Interviewer: The target is ubiquitin-conjugating enzyme E2 2.

Target sequence: MSTPARRRLMRDFKRMKEDAPPGVSASPLPDNVMVWNAMIIGPADTPYEDGTFRLLLEFDEEYPNKPPHVKFLSEMFHPNVYANGEICLDILQNRWTPTYDVASILTSIQSLFNDPNPASPANVEAATLFKDHKSQYVKRVKETVEKSWEDDMDDMDDDDDDDDDDDDDEAD

Starting binder sequence: GLPEAAAKYVYLMKVMADLFEARFAYRESGSEEAARRLRRVIAEYEEARRRVREAFREVIEERRAQ

The predicted pose of the binder on its target:
């Protein structure tokens, strides 16, 4: 709570806790307000429907004057998502304004599932299939929906994630 | 997918928020009341993680039965 970025993130936290937009959720890591886990549920009437797609948001002390770094942790097949999970979205780059917050960042990303932009592809194969071979595109997307369910199970089965972890909990 | 599994994941995210608040409160006060709350929320977090694991295991099993 000691810096402007951290104070702004506490306001974002309150909004997400009390009034999160439908289909998205996010929370800081328990011991670090500068790093957040998020989830977007794939919207109805899209090939992404019912996917549980996880994201990581990383802030620095220039937030909200500078956007966070945002990437998908779940495997994605989407025209605007790079293979490493980074997202090609203008508000995360040159169209950022300090009025964006965690909630609006997530709803902007969620809207890409309804409205992929194939003219500026981060994933050329996905953009090509989206434009010209829709049935193959849908099949590939549905494979990632299923993997998103397995990712949740894999994360929960990993003892490293489970154990731990919070060194300070016991010392205090 | 089953909407129950997604609902449990949303609940897990809410418990993560509670855990963040409980750790913050304990670091500020050091009080026994804050420590008791932190211990309760840690237990709730571990239970929420277990429920998500079970829910997605059921989703996978349902897919394999189809």

All structures and binding effects discussed here are inferred by computation, not measured.

Would one expect the binder with p.Met13Glu + p.Glu21Gln + p.Phe56Tyr to bind less well than the starting sequence?

Designer: Yes, it is expected to bind more weakly, and the model cannot place it reliably. In the starting binder, Met13 lies against target Ser25, Ala26, Asn37 and Ala38, Glu21 forms a salt bridge with target Lys17, and Phe56 rests on target Trp149 and Asp152. Burying a charge or losing the salt bridge could hurt, but the mutations cannot be separated. The start remains the parent sequence.

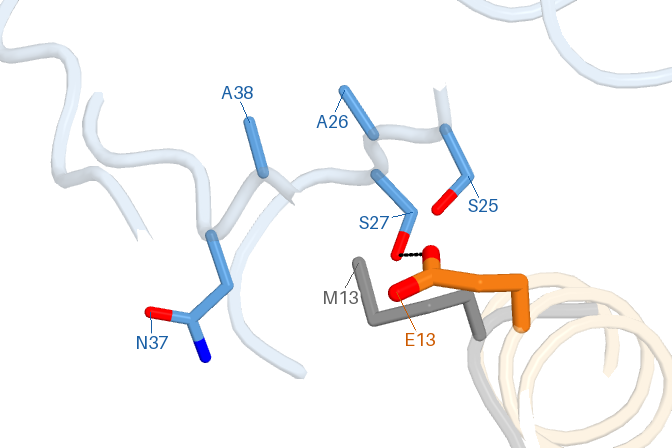
The site of p.Met13Glu, with the old side chain gray, the new one orange, and target Ser25, Ala26, Asn37 and Ala38 blue. Here and below, any dashes link polar atoms that lie close in one sampled model; some don't hold up in repeat predictions, and the text doesn't count them.

Interviewer: Does p.Tyr9Ile + p.Met16Asn + p.Arg27Phe give the target a stronger predicted partner than the parent sequence?

Designer: No, an equivalent one is predicted, so none is kept. Binder Ile9 still touches target Met39, but exchanges target Arg54 and Asp152 for Thr52. Binder Asn16 gains a hydrogen bond to target Ser27 while binder Ala17 loses its own, and binder position 27 makes no lasting contact either way. Gains and losses may cancel.

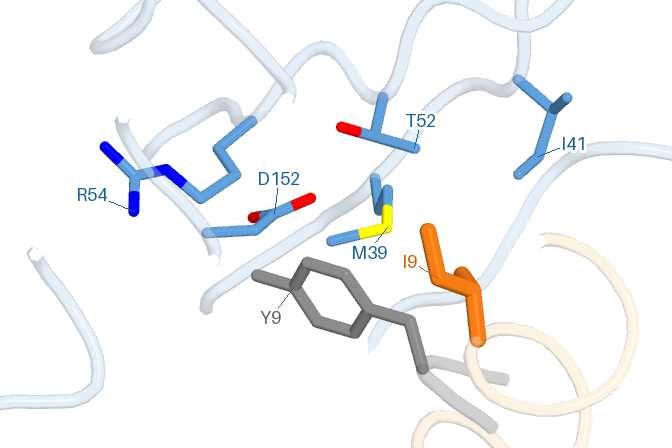
The mutation p.Tyr9Ile beside target Met39, Thr52, Arg54 and Asp152.

Interviewer: After p.Met16Thr, is the binder expected to bind more or less avidly?

Designer: Less avidly, by prediction, so the parent sequence stands. Binder Met16 only grazes target Ser27, Pro28, Pro30 and Asn37, yet the threonine design has no dependable bound arrangement. Such light contacts explain little, though threonine's branching near the backbone may disfavor the helix.

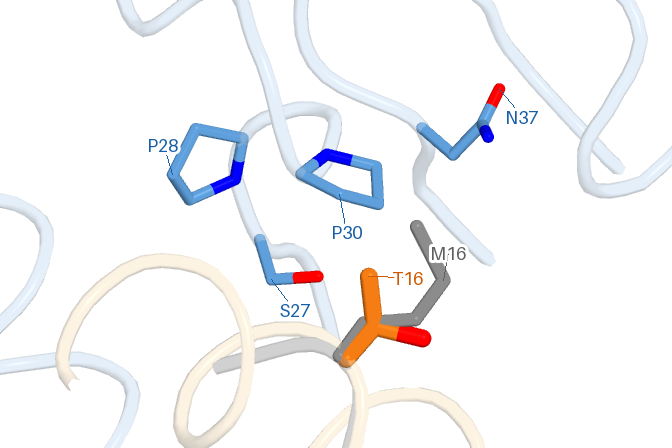
The mutation p.Met16Thr near target Ser27, Pro28, Pro30 and Asn37.

Interviewer: Is the design with p.Met13Leu + p.Leu19Ile + p.Phe20Ile expected to bind less well?

Designer: Yes, it is predicted to bind more weakly, with no clear docking position, and the design is dropped. In the parent sequence, Phe20 nestles among target Met10, Phe13, Pro28, Pro30 and Val33, while Leu19 leans on target Pro30. Isoleucine may fill that hydrophobic pocket poorly, although the mutations at binder positions 13 and 19 could share the blame.

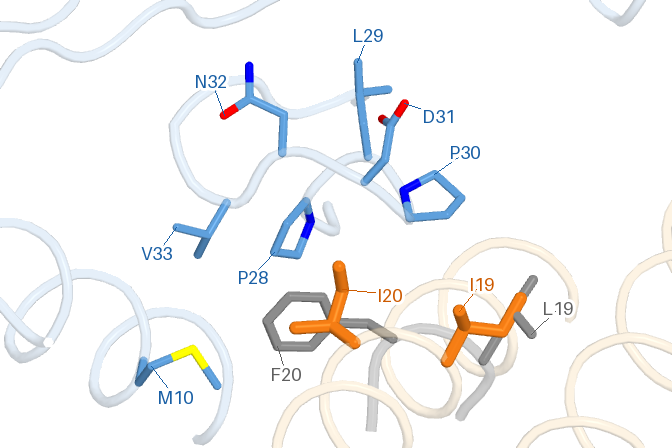
The mutations p.Leu19Ile + p.Phe20Ile with target Met10, Pro28, Pro30 and Val33.

Interviewer: Can you tell whether p.Phe24Met is predicted to make a stronger partner?

Designer: Yes, a stronger partner is predicted, and it becomes the parent sequence. Binder Phe24, on the first helix, has no consistent contact, whereas methionine reaches target Met10. Its flexible, nonpolar chain probably fits the pocket's edge better than a rigid ring. The gain comes despite a lost salt bridge between binder Arg63 and target Glu146.

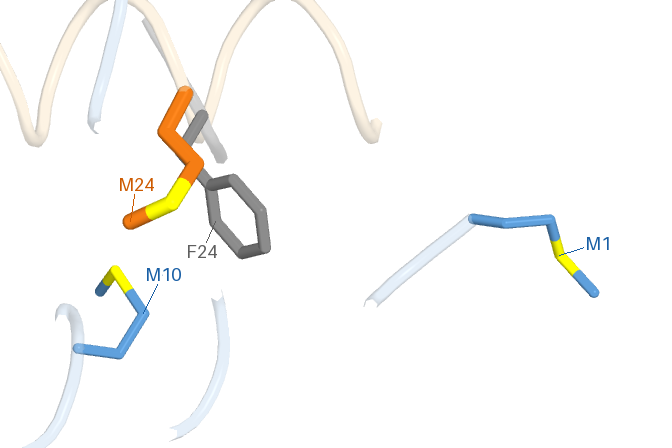
The mutation p.Phe24Met with target Met1 and Met10.

Interviewer: With p.Met16Asn alone, is modelled binding more or less avid?

Designer: Far less avid in the model, so methionine stays. Binder Met16 now sits against target Asn37, and with asparagine no convincing complex emerges. Lost packing or asparagine's low helix propensity may contribute. The same mutation is tolerated in the earlier combination, so its effect seems to depend on the surrounding sequence.

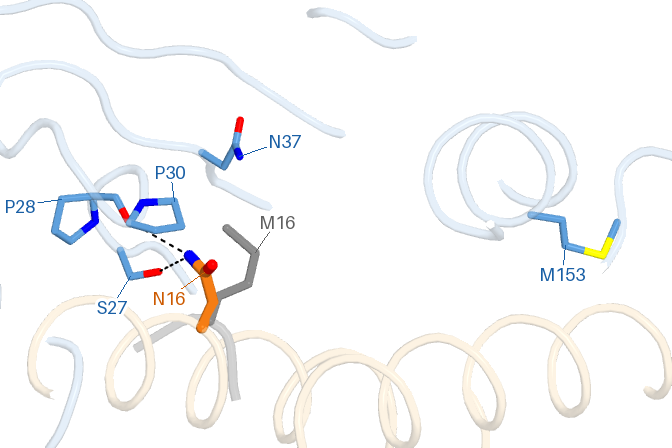
The mutation p.Met16Asn near target Ser27, Pro28, Pro30 and Asn37.

Interviewer: Would one expect p.Ala6Ile to bind less well than the parent sequence?

Designer: No, one would expect far better binding, and the mutation is carried forward. Binder Ala6 makes no stable contact, but isoleucine reaches target Ile41 and Asp50, and binder Met13 also picks up target Met39. The larger hydrophobic side chain plausibly anchors the beginning of the first helix on the target's strands.

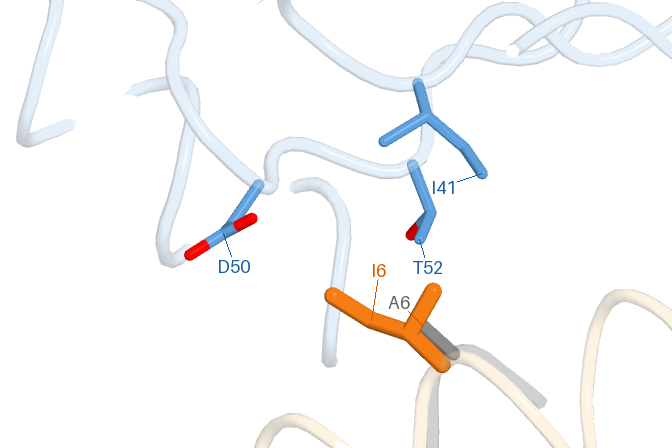
The mutation p.Ala6Ile with target Ile41, Asp50 and Thr52.

Interviewer: Is p.Phe20Ala expected to offer the target a stronger partner?

Designer: No, a much weaker one is predicted, and it is set aside. Alanine only brushes target Phe13, Ser27 and Pro28, vacating the pocket that the ring fills. The binder shifts, and its Ile6 loses target Ile41. This suggests that binder Phe20 helps position the whole helix.

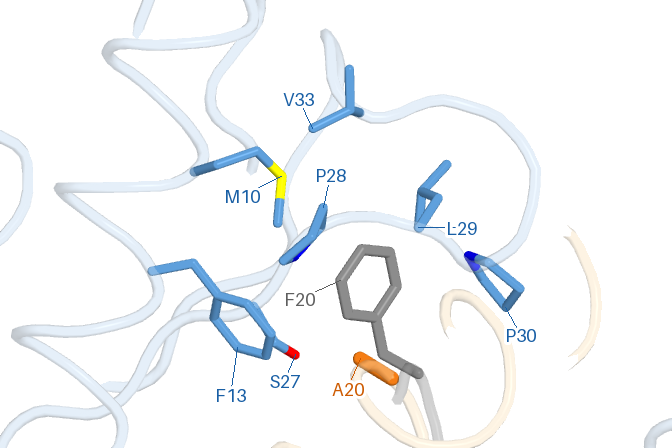
The mutation p.Phe20Ala among target Met10, Phe13, Pro28, Pro30 and Val33.

Interviewer: After p.Arg23Lys, does the modelled binder hold on more or less avidly?

Designer: Apparently neither, as predicted binding looks unchanged. Like arginine, lysine touches target Pro30 and forms a salt bridge with target Asp31, so either positive side chain seems to serve. The parent sequence keeps Arg23.

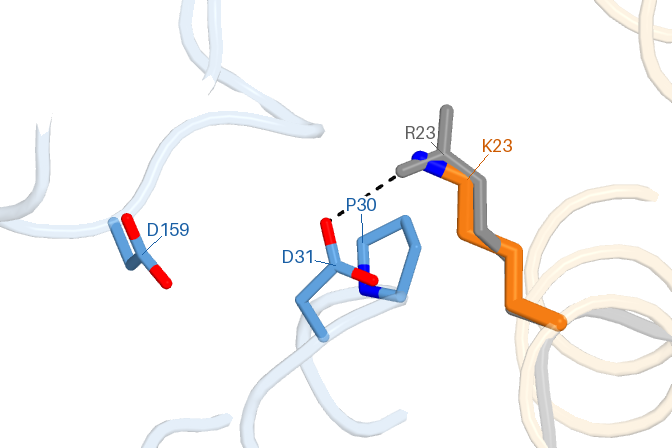
The mutation p.Arg23Lys beside target Pro30 and Asp31.

Interviewer: Would one anticipate a loss of predicted binding with p.Phe20Tyr?

Designer: Yes, a large loss is expected, so phenylalanine stays. Tyrosine still meets target Met10, Phe13, Pro28 and Pro30, but no longer Val33. That small difference hardly explains the drop. Perhaps the added hydroxyl is costly to bury in a snug, nonpolar pocket.

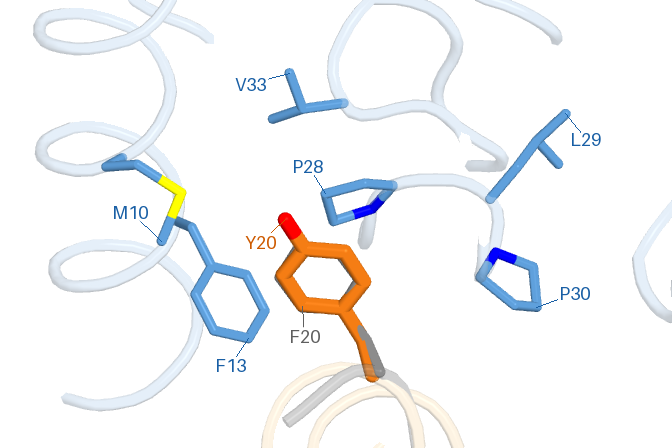
The mutation p.Phe20Tyr among target Met10, Phe13, Pro28, Pro30 and Val33.

Interviewer: Is p.Tyr9Trp + p.Phe20Leu + p.Ile60Ala predicted to be a stronger partner than the parent sequence?

Designer: No, it is computed to be far weaker and is discarded. Binder Leu20 misses target Met10 and Phe13, and binder Ala60 loses target Trp149. Binder Trp9 gains a hydrogen bond to target Ser25 but gives up target Thr52 and Met153, and the binder changes position. An underfilled pocket would fit the other results at binder position 20, though no mutation is isolated here.

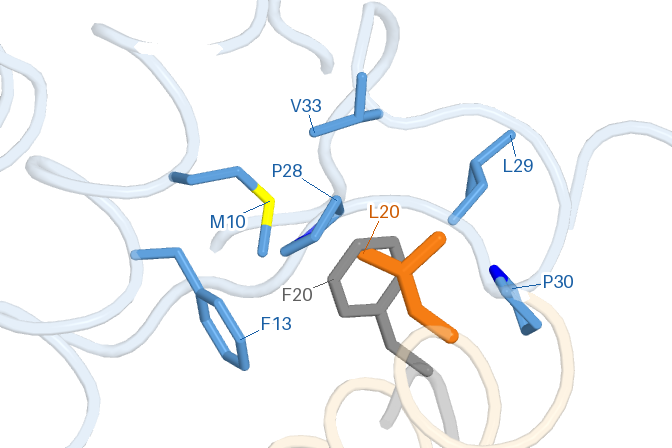
The mutation p.Phe20Leu among target Met10, Phe13, Pro28, Pro30 and Val33.

Interviewer: After p.Leu2Pro + p.Met13Tyr + p.Arg23Ala, is the target expected to be bound more or less avidly?

Designer: More avidly, the prediction suggests, and all three enter the parent sequence. Binder Tyr13 covers target Ser25, Ala26, Ala38 and Met39 as methionine does, adding target Asn37 and a hydrogen bond to the backbone of target Ala38. Binder Pro2 retains leucine's contacts with target Asp50 and Trp149. Binder Ala23 keeps target Pro30 without the salt bridge to target Asp31, while binder Arg27 now hydrogen bonds to that proline's backbone. Tyrosine's flat ring and polar tip may suit the strand surface, but the credit belongs to the combination.

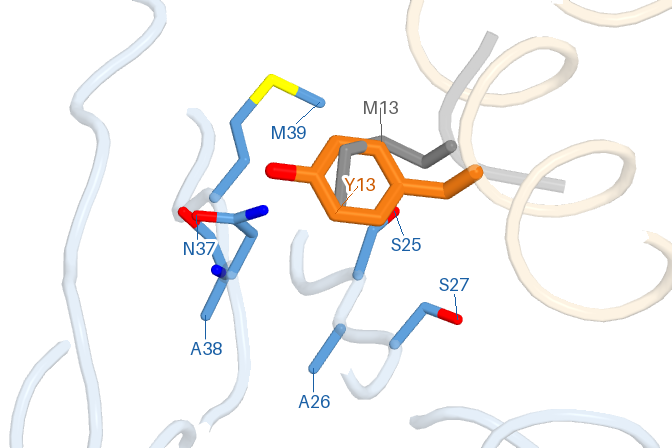
The mutation p.Met13Tyr against target Ser25, Ala26, Asn37, Ala38 and Met39.

Interviewer: Would one expect the p.Ile60Leu design to bind less well?

Designer: No, comparable binding is expected, and isoleucine remains. From the binder's second helix, both side chains lie against target Glu146, Trp149 and Glu150. Their similar size and hydrophobicity probably matter more than where they branch.

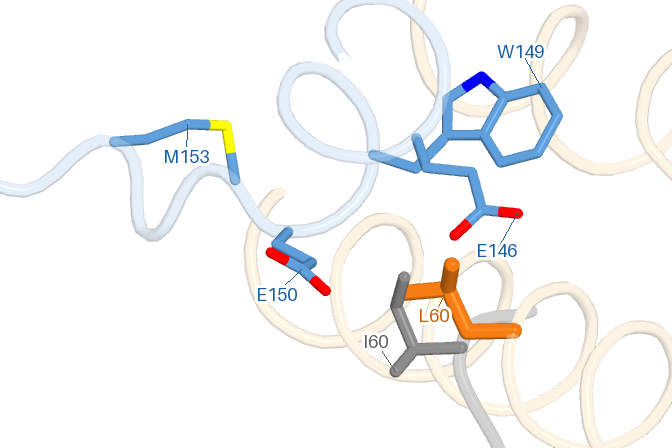
The mutation p.Ile60Leu beside target Glu146, Trp149 and Glu150.

Interviewer: Does the target get a stronger predicted partner with p.Leu19Phe?

Designer: No, an equivalent one in the model, so leucine is retained. Either residue touches only target Pro30, and the larger ring appears to find nothing more to cover.

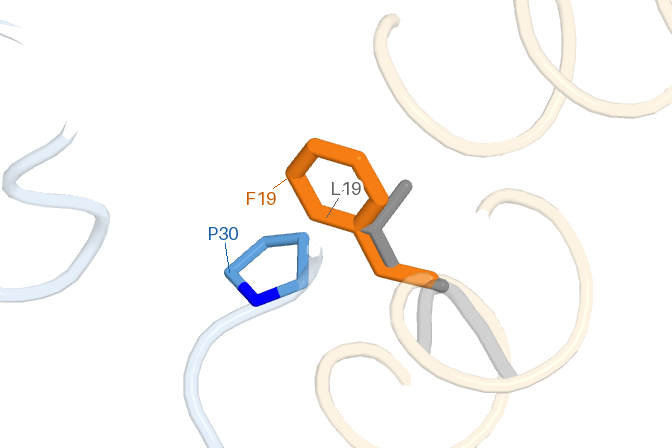
The mutation p.Leu19Phe next to target Pro30.

Interviewer: Does p.Met16Glu make predicted binding more or less avid?

Designer: Seemingly neither, since computed binding is about the same, and the mutation is not adopted. Here binder Met16 rests on target Ser27 and makes a backbone hydrogen bond to it, whereas glutamate only skims it. Glutamate suits helices better than threonine or asparagine, which might explain the tolerance, but this parent sequence may also be more forgiving.

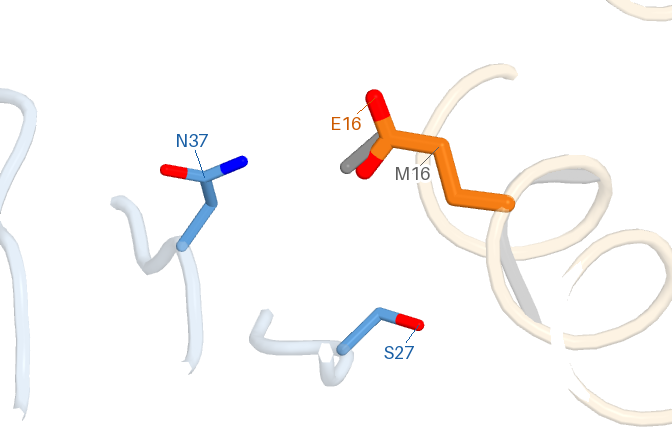
The mutation p.Met16Glu near target Ser27 and Asn37.

Interviewer: Is the p.Arg49His design expected to bind less well than the parent sequence?

Designer: No, similar binding is predicted, and the parent sequence is unchanged. Binder Arg49 contacts target Met156 and pairs with the charge of target Asp157, while histidine makes only glancing contact with target Asp152 and Asp155. That salt bridge apparently contributes little.

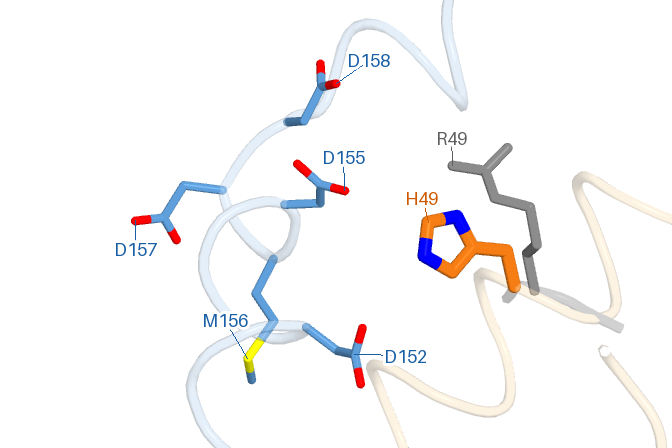
The mutation p.Arg49His with target Asp152, Asp155, Met156 and Asp157.

Interviewer: Is p.Val10Thr expected to yield a stronger partner?

Designer: No, an equivalent one is predicted, so valine stays. Both similarly shaped residues scarcely reach target Ser25 and Met39, so the hydroxyl probably changes little.

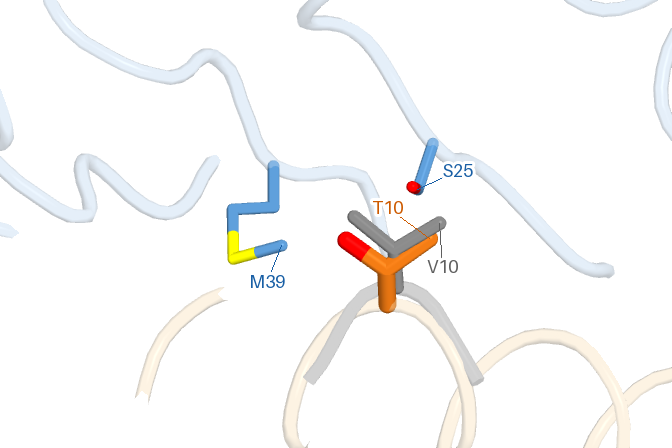
The mutation p.Val10Thr near target Ser25 and Met39.

Interviewer: Which design comes out best overall?

Designer: The one carrying p.Leu2Pro + p.Ala6Ile + p.Met13Tyr + p.Arg23Ala + p.Phe24Met. It is predicted to bind far better than the start, with a confidently modelled interface.

Its sequence: GPPEAIAKYVYLYKVMADLFEAAMAYRESGSEEAARRLRRVIAEYEEARRRVREAFREVIEERRAQ

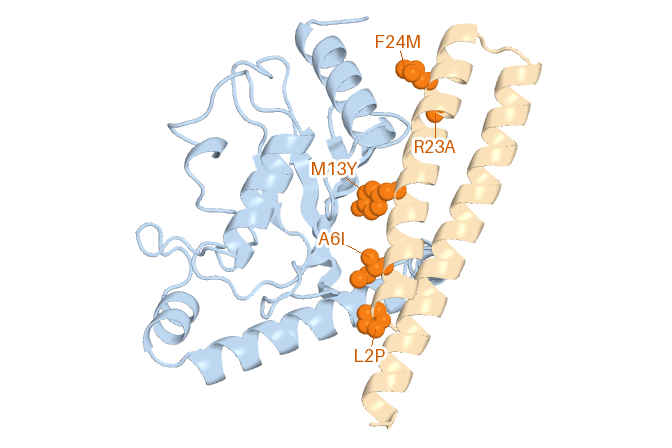
The whole final complex, with the target pale blue, the binder pale orange, and side chains that differ from the start as orange spheres.

Interviewer: What does this target want from a binder?

Designer: The predictions favor close packing along the binder's first helix. They favor phenylalanine at position 20 for the pocket formed by target Met10, Phe13, Pro28, Pro30 and Val33, flexible methionine at 24 against target Met10, and a sizeable hydrophobic residue such as isoleucine at 6 against target Ile41. Binder Tyr13 is favored on the strands, at least together with Pro2 and Ala23. On the second helix, binder Phe56, Val59 and Ile60 cover target Trp149, with leucine serving equally at 60.

They argue against shrinking binder Phe20 or adding a hydroxyl to it, and for caution with threonine or asparagine at 16. The single mutations at binder positions 10, 19 and 49 leave predicted binding about level, and several salt bridges appear dispensable, so the predictions favor getting the hydrophobic fit in place first.